A binder at this site on a bacterial integron gene cassette protein had to satisfy the backbone hydrogen-bonding groups of an exposed strand edge while also covering the aromatic, aliphatic and polar side chains beside it. Binding effects throughout were predicted by computer, as were the structures, and nothing was measured experimentally.

Target sequence: MKSELVDCTPIQAVETLFSVINFFVTGTVVQHATVRDKLRTGGWFAFWRKDPNSGSAVPIVGFAVGMVSAERFLKYMRFANEKAARLGSRPGDISSWQSRDVSDRDRMNHKTGGAIRCGDGLIFSFSGFSEHEDEAICLFIAQWYDFIDMGALNSILAASNNKMFERYQRESMQSFFP

Starting minibinder, 68 residues: MKVTIKIKDNEFFVKAEDDGYVAMIAKLEEPLTKEDEKLLAKDVVETLSPQLTDEQKKQILKDFGVEV

Predicted complex (target, then binder):
């Protein structure tokens, strides 16, 4: 399981990740998000991995999940890739929240949470919902596939004071185990 | 690295080859406008920047009508 994402091709990564992420997002995350904003119906997932030759994080695959308009898509893809790249450039960080900076007057230049460092040089990143929701999606998927231990997971939650992950865990149990 | 960007209707596919394989895939609710295609090309170049030469960046942007 874990080794399949460490060495996989992009197609294998899509085959492994898409259906679970899409199911979780459309079944659990959208239900919460659309109460606040009916236009939040999907997002962009990005998977980056440490390149063993250069040691730098590089993009491997990205894909849209849920329902994404063309107008919002470019923002989601841009933010998801920026979060992943920024986290990858900071080897001491475990999430993009740790380099968060939303002081810029232009919101398109904000540096937001929503990317996490998994084990074995993997980085998961999401954009489409709030920073806490984006981060919680990544944590849920990382935990589902056993790419993150509880110590690292708890450290990420504490760093951002993320309350959405616990909510998603409780409610996804109802969806996955009716 | 060889970068291919294909856009048809509401779908797009980005593939980058040679030193690795990268894929970016979407099916959207509606087609991209021509201006959106230019922004997509800029975002792809930025995302892949460490892996692209300056000449490759310029060619990708030029193919999408972005001034360089």
């Amino acid at each position: 399981m874990k080794s399949e994402l460490v060495d996989c091709t992009p197609i294998q990564a899509v085959e492994t990740l898409f259906s679970v992420i899409n199911f979780f997002v459309t079944g659990t995350v959208v239900q919460h998000a659309t109460v606040r904003d009916k236009l939040r119906t999907g997002g962009w997932f990005a998977f980056w991995r440490k390149d063993p030759n250069s040691g730098s994080a590089v993009p491997i695959v990205g894909f849209a999940v849920g329902m994404v308009s063309a107008e919002r898509f470019l923002k989601y893809m841009r933010f998801a890739n920026e979060k992943a790249a920024r986290l990858g450039s900071r080897p001491g960080d475990i999430s993009s929240w740790q380099s968060r900076d939303v002081s810029d007057r232009d919101r398109m230049n904000h540096k937001t949470g929503g990317a996490i460092r998994c084990g074995d040089g993997l980085i998961f990143s999401f954009s489409g919902f709030s920073e806490h929701e984006d981060e919680a999606i990544c944590l849920f998927i990382a935990q589902w596939y056993d790419f993150i231990d509880m110590g690292a997971l708890n450290s990420i939650l504490a760093a951002s004071n993320n309350k959405m992950f616990e909510r998603y865990q409780r409610e996804s149990m109802q969806s996955f185990f009716p | 690295m060889k970068v291919t960007i294909k856009i048809k209707d509401n779908e797009f596919f980005v593939k980058a080859e040679d030193d690795g394989y990268v894929a970016m895939i979407a099916k959207l609710e509606e087609p991209l406008t021509k201006e959106d295609e230019k922004l997509l090309a800029k975002d792809v170049v930025e995302t892949l920047s460490p892996q692209l030469t300056d000449e490759q960046k310029k060619q990708i942007l030029k193919d999408f009508g972005v001034e360089v």

In the starting model, the binder's third strand paired with the target's backbone at Ile60, Gly62 and Ala64. The following binder loop ran along target residues 67 to 70, and the binder's first helix lay against the target helix bearing Phe73, Leu74, Met77 and Asn81. Each round was made from, and compared with, the parent sequence, meaning the best design up to that point.

The first round combined F12Y and L32V. Binder Phe12, on the second strand, had rested against the target's Trp44 and Phe73, and Leu32, in the loop, against its Ala70 and Phe73. Predicted affinity fell sharply. The variant could not be placed reliably, so its contacts were unknown. A hydroxyl forced into a nonpolar patch or a shortened reach toward target Phe73 could have been responsible, but the two effects were not separated.

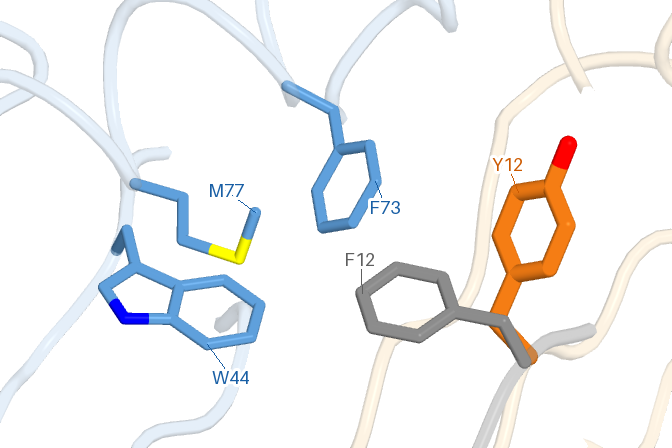
F12Y beside target Trp44, Phe73 and Met77, with the old side chain in gray, the new one in orange and target residues in blue. Here and below, any dashes link polar atoms that lie close in one sampled model; some don't hold up in repeat predictions, and the text doesn't count them.

Next came L32A with L48H. Binder Leu32 covered the target's Ala70 and Phe73, whereas Leu48, in the first helix, only grazed its Pro59. The pair was predicted to destabilize the complex severely, and no dependable binding mode emerged. Both rounds had shortened Leu32, suggesting that its bulk mattered, although a polar histidine could also have disturbed the helix's packing.

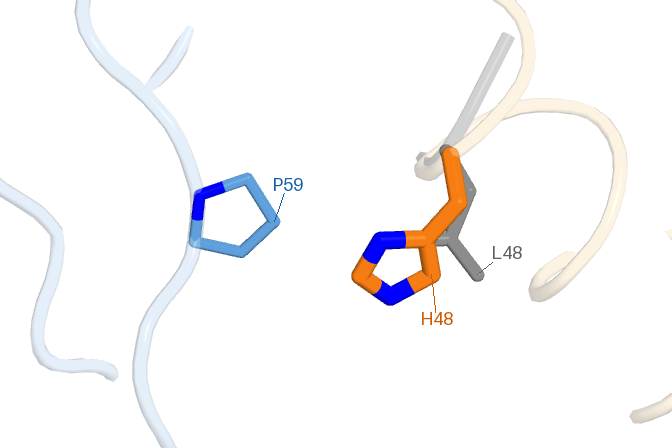
L48H near target Pro59.

Round three tested F12T alone, replacing the binder ring that met target Trp44 and Phe73. Predicted binding was reduced. Threonine kept no steady contact with the target, and binder Glu29 lost its hydrogen bond to the backbone of target Ser69. A small, polar side chain probably could not fill the space between the aromatic residues.

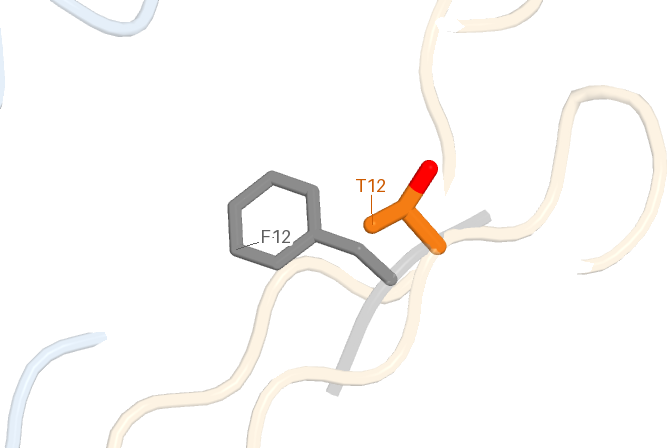
F12T, with the old binder laid onto the new pose and no target residue near enough to draw.

I25V removed one carbon from a third-strand residue whose backbone hydrogen-bonded to target Gly62 and Ala64. Predicted affinity rose, and this variant became the parent sequence. Valine made the same backbone bonds, so the contacts did not explain the gain. Both residues are beta-branched and suit strands, and the smaller may simply have fitted more easily.

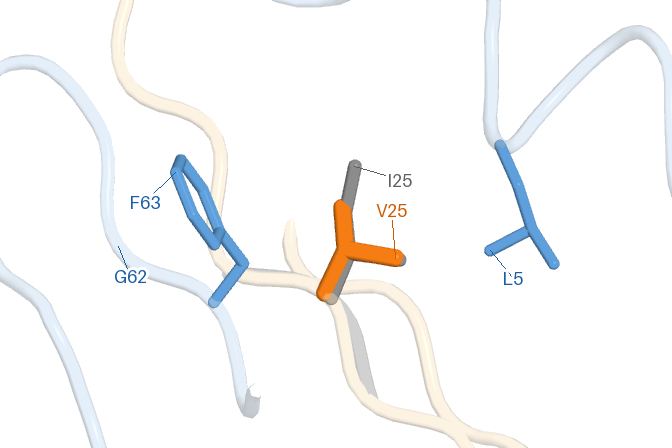
I25V with target Leu5, Gly62 and Phe63.

On the same binder strand, A23G deleted the methyl group of a residue paired with the backbone of target Ile60 and Gly62. The mutation was predicted to destabilize the complex. Glycine retained the pairing, but binder Thr47 lost a contact it had made with target Trp48. Glycine's flexibility may have made the strand more costly to hold in place.

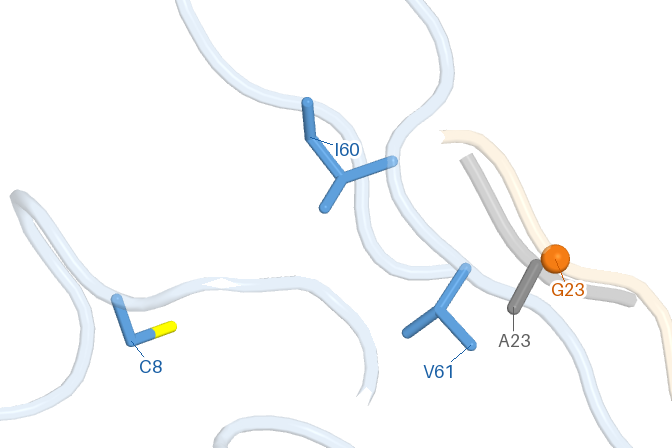
A23G with target Cys8, Ile60 and Val61.

Round six paired K6V with V25I. Binder Lys6, on the first strand, had no lasting target contact, while Val25 bonded to the backbone of target Gly62 and Ala64. Predicted affinity fell. Val6 stayed clear of the target and Ile25 kept the strand bonds. Binder Ala26 gained contact with target Phe73, but the Glu29 hydrogen bond to target Ser69, the Asp43 salt bridge to target Arg78 and the Gln51 contact with target Val58 disappeared. This agreed with the earlier preference for valine at position 25, though K6V may have contributed.

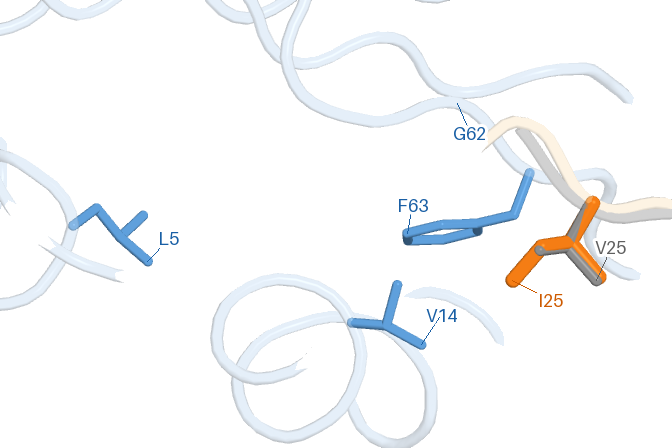
V25I among target Leu5, Val14, Gly62 and Phe63.

Y21E and D36Q were then introduced together. In the parent sequence, loop residue Tyr21 only brushed the target's Thr9 and Ile60, and Asp36, in the first helix, touched its Leu74. Predicted binding was improved, and both mutations were carried forward. Glu21 lay against target Pro10, and Gln36 reached target Ala70 as well as Leu74. Binder Ala23 picked up target Ile11, while binder Leu40 lost target Leu74. A longer, uncharged glutamine plausibly suited these nonpolar neighbors better than aspartate, but neither mutation could be credited alone.

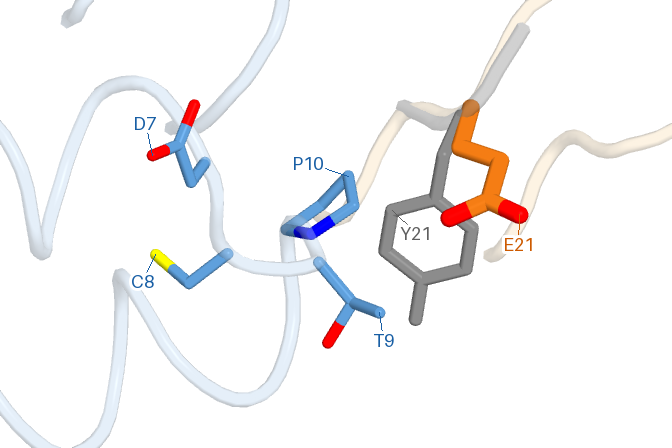
Y21E beside target Asp7, Cys8, Thr9 and Pro10.

L39P put proline into the binder's first helix, where leucine had leaned on target Leu74. Predicted binding was essentially unchanged, and the parent sequence stayed. Proline still touched that leucine. Elsewhere, binder Phe12 traded target Trp44 for Met77, binder Ala26 and Leu40 gained target Phe73 and Leu74 respectively, and the Glu29 hydrogen bond to target Ser69 was lost. These shifts may have offset one another, although proline usually strains a helix.

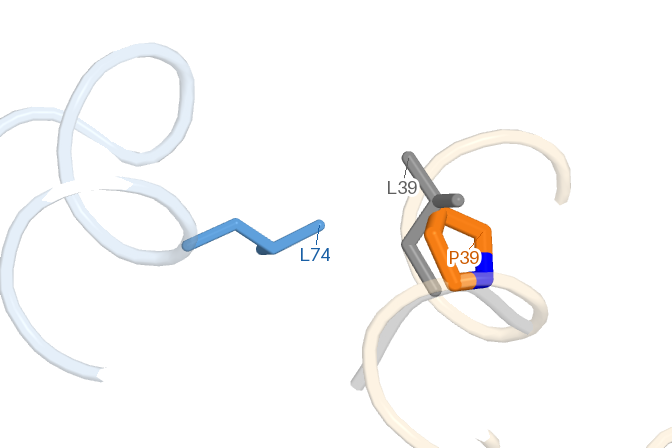
L39P next to target Leu74.

One helical turn along, D43L replaced a binder aspartate that by then made only glancing contact with target Leu74 and Arg78. The mutation was predicted to stabilize the complex and joined the parent sequence. Leucine settled against target Met77 and Arg78, and binder Met24 also gained contact with Met77. With the earlier salt bridge no longer evident, there was probably little to lose by removing the charge. Leucine could instead cover the methionine and the hydrocarbon portion of the arginine.

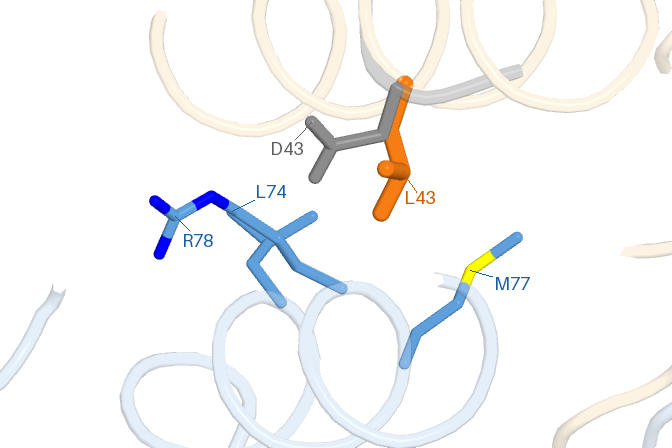
D43L with target Leu74, Met77 and Arg78.

Round ten combined E30L and Q36L. Binder Glu30, in the loop, touched target Ser69 and Ala70 and hydrogen-bonded to the latter's backbone, while Gln36 lay over target Ala70 and Leu74. Predicted affinity fell steeply. The complex was too uncertain for contacts to be assigned. Leucine cannot make side-chain hydrogen bonds, so losing the polar group at position 30 was a plausible cause, but Q36L could not be excluded.

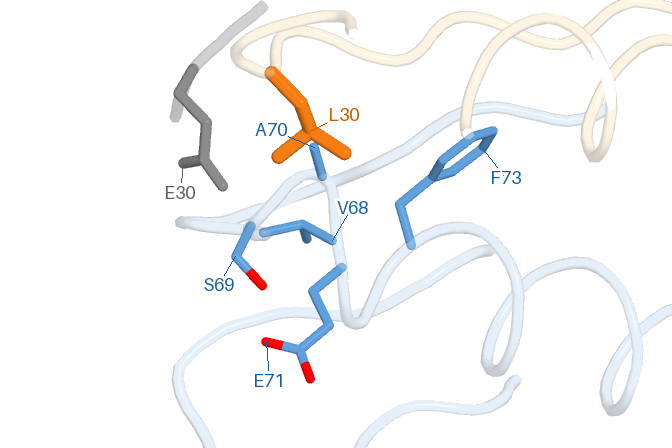
E30L, with the variant laid onto the earlier design's pose, beside target Val68, Ser69, Ala70, Glu71 and Phe73.

A23G was tried on the updated parent sequence, where binder Ala23 touched target Pro10 and Ile11 in addition to pairing with Ile60 and Gly62. Predicted binding was again reduced. The backbone bonds survived, but both nonpolar contacts vanished, as did that between binder Phe13 and target Ile11. The methyl group appeared to provide useful packing here, on top of any stiffening of the strand.

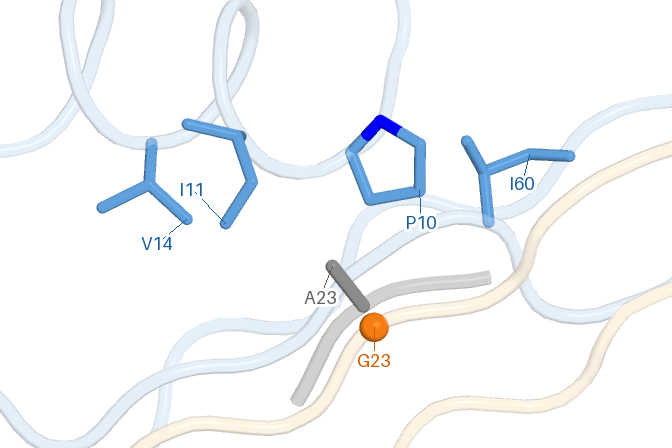
A23G facing target Pro10, Ile11, Val14 and Ile60.

P50K altered a position in the binder's first helix that had no persistent contact with the target. Predicted affinity held about level, and the mutation was not kept. Lysine reached target Ser56, but a flexible side chain touching the rim of the site probably added little.

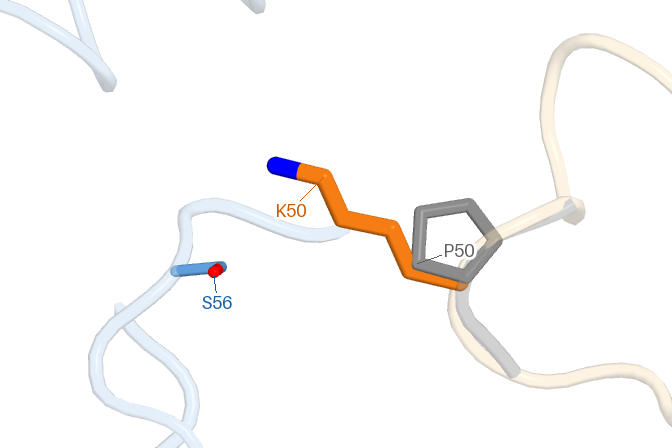
P50K near target Ser56.

Round thirteen joined A23G to E37K. Binder Ala23 had its backbone on target Ile60 and Gly62 and its side chain by Pro10 and Ile11, whereas Glu37, in the first helix, made no regular target contact. Together the mutations were predicted to destabilize the complex. Gly23 kept only the strand pairing, and Lys37 remained off the interface. Binder Glu46 formed a salt bridge with target Arg78, but binder Phe13 and Thr47 lost target Ile11 and Trp48 respectively. Given its behavior alone, glycine was the likelier cause.

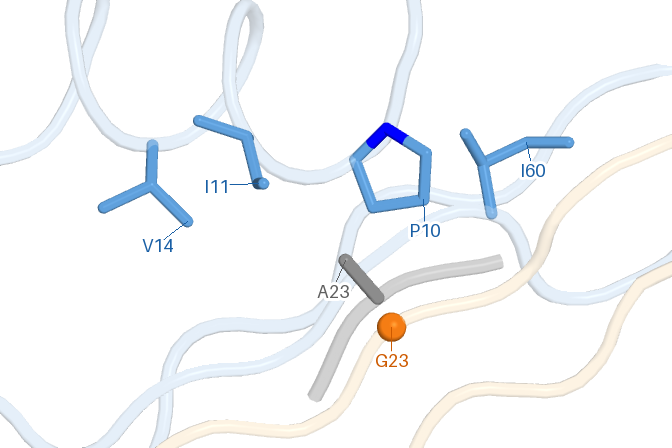
A23G with target Pro10, Ile11, Val14 and Ile60 nearby.

E30D shortened the binder loop residue that lay along target Ser69 and Ala70 and bonded to the Ala70 backbone. Predicted binding showed no real change, so glutamate stayed. Aspartate gave up the packing yet preserved the hydrogen bond. Read alongside the round containing E30L, this suggested that the polar interaction mattered more than side-chain length.

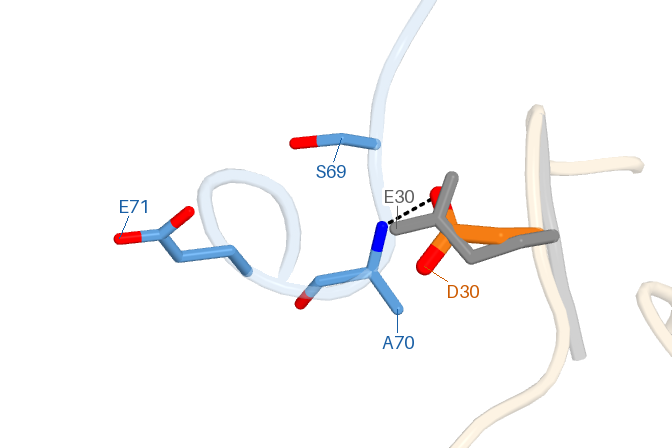
E30D beside target Ser69, Ala70 and Glu71.

L39E placed a charge where the binder's leucine met target Leu74. The complex was predicted to be about as stable as before, and the parent sequence was retained. Glutamate maintained the contact, presumably through its methylene groups. Since proline had also been tolerated, this position seemed to ask little of its side chain.

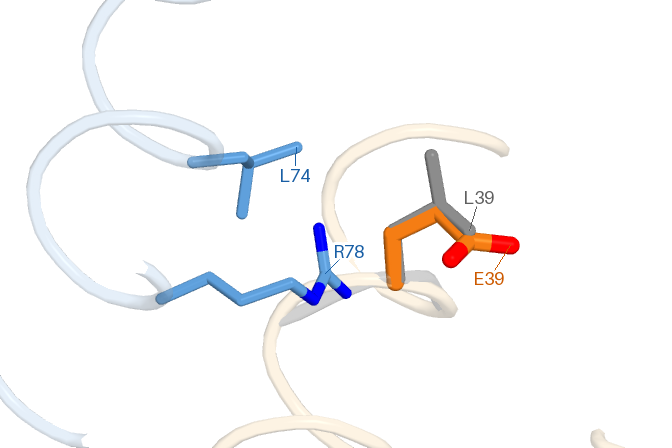
L39E with target Leu74 and Arg78.

Round sixteen coupled E21G with L39E, at binder positions that touched target Pro10 and Leu74 respectively. Predicted affinity neither rose nor fell appreciably, and neither mutation was adopted. Glu39 still met target Leu74, Gly21 only skimmed target Pro10, Pro59 and Ile60, and binder Val22 lost target Ile60. Because L39E alone had been neutral, the Glu21 side chain appeared dispensable.

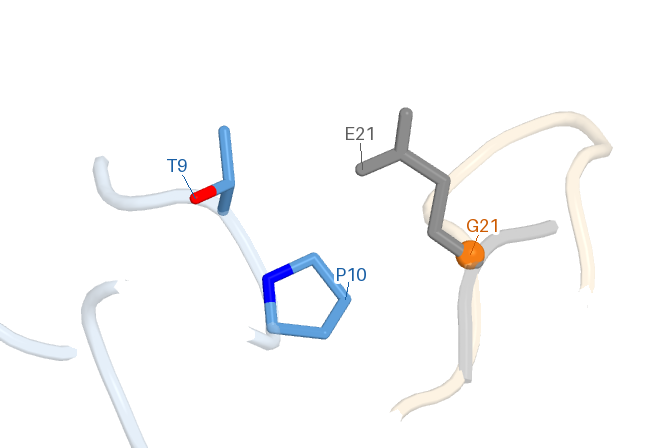
E21G near target Thr9 and Pro10.

A23G was also combined with Q51Y. Binder Ala23 contacted target Pro10 and Ile11 while pairing with Ile60 and Gly62, and Gln51, in the first helix, rested on target Val58. Predicted binding was reduced. Tyrosine extended over target Val58 and Pro59, while glycine again kept only its backbone bonds. Any benefit from the ring was evidently too small to offset the missing methyl group.

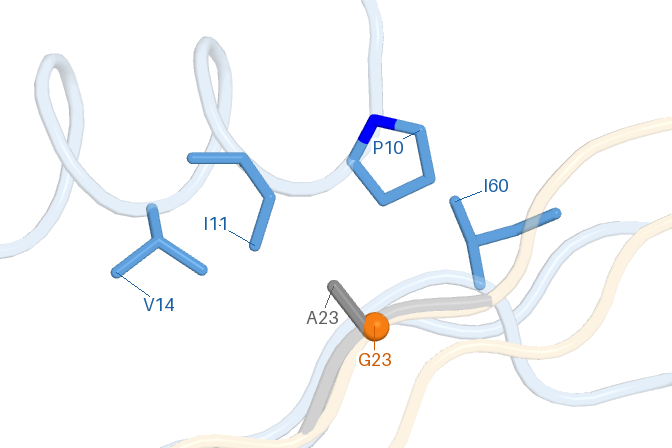
A23G opposite target Pro10, Ile11, Val14 and Ile60.

The best design overall carried Y21E, I25V, D36Q and D43L. Its predicted binding was greatly improved over the starting design, and its interface was modelled with confidence.

Final sequence: MKVTIKIKDNEFFVKAEDDGEVAMVAKLEEPLTKEQEKLLAKLVVETLSPQLTDEQKKQILKDFGVEV

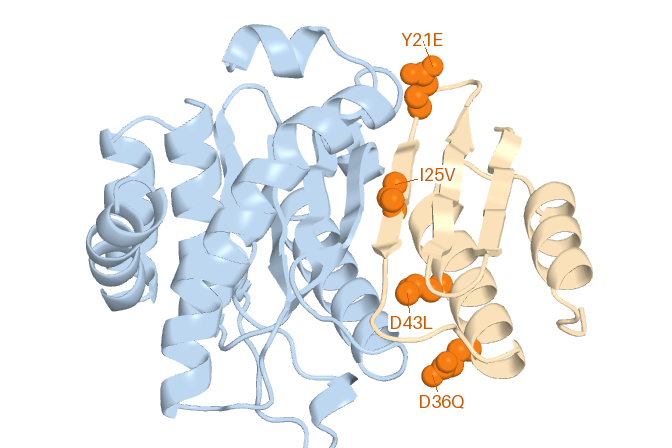
The whole final complex, with the target in pale blue, the binder in pale orange and side chains that differ from the start as orange spheres.

For this target, the predictions favored a binder strand paired with target Ile60, Gly62 and Ala64, with alanine at binder position 23 and valine at 25. They also favored nonpolar cover beside that strand, from Phe12 against target Trp44 and Phe73 and from Leu43 against target Met77 and Arg78. Leu32 and Gln36 looked worth keeping near target Ala70, though both were changed only alongside other mutations. Either acidic residue served at binder position 30, bonding to the target's Ala70 backbone, while positions 21, 39 and 50 seemed permissive. The predictions argued against glycine at 23 and threonine at 12 and, on the weaker evidence of paired mutations, against tyrosine at 12, a smaller residue at 32, and leucine at both 30 and 36.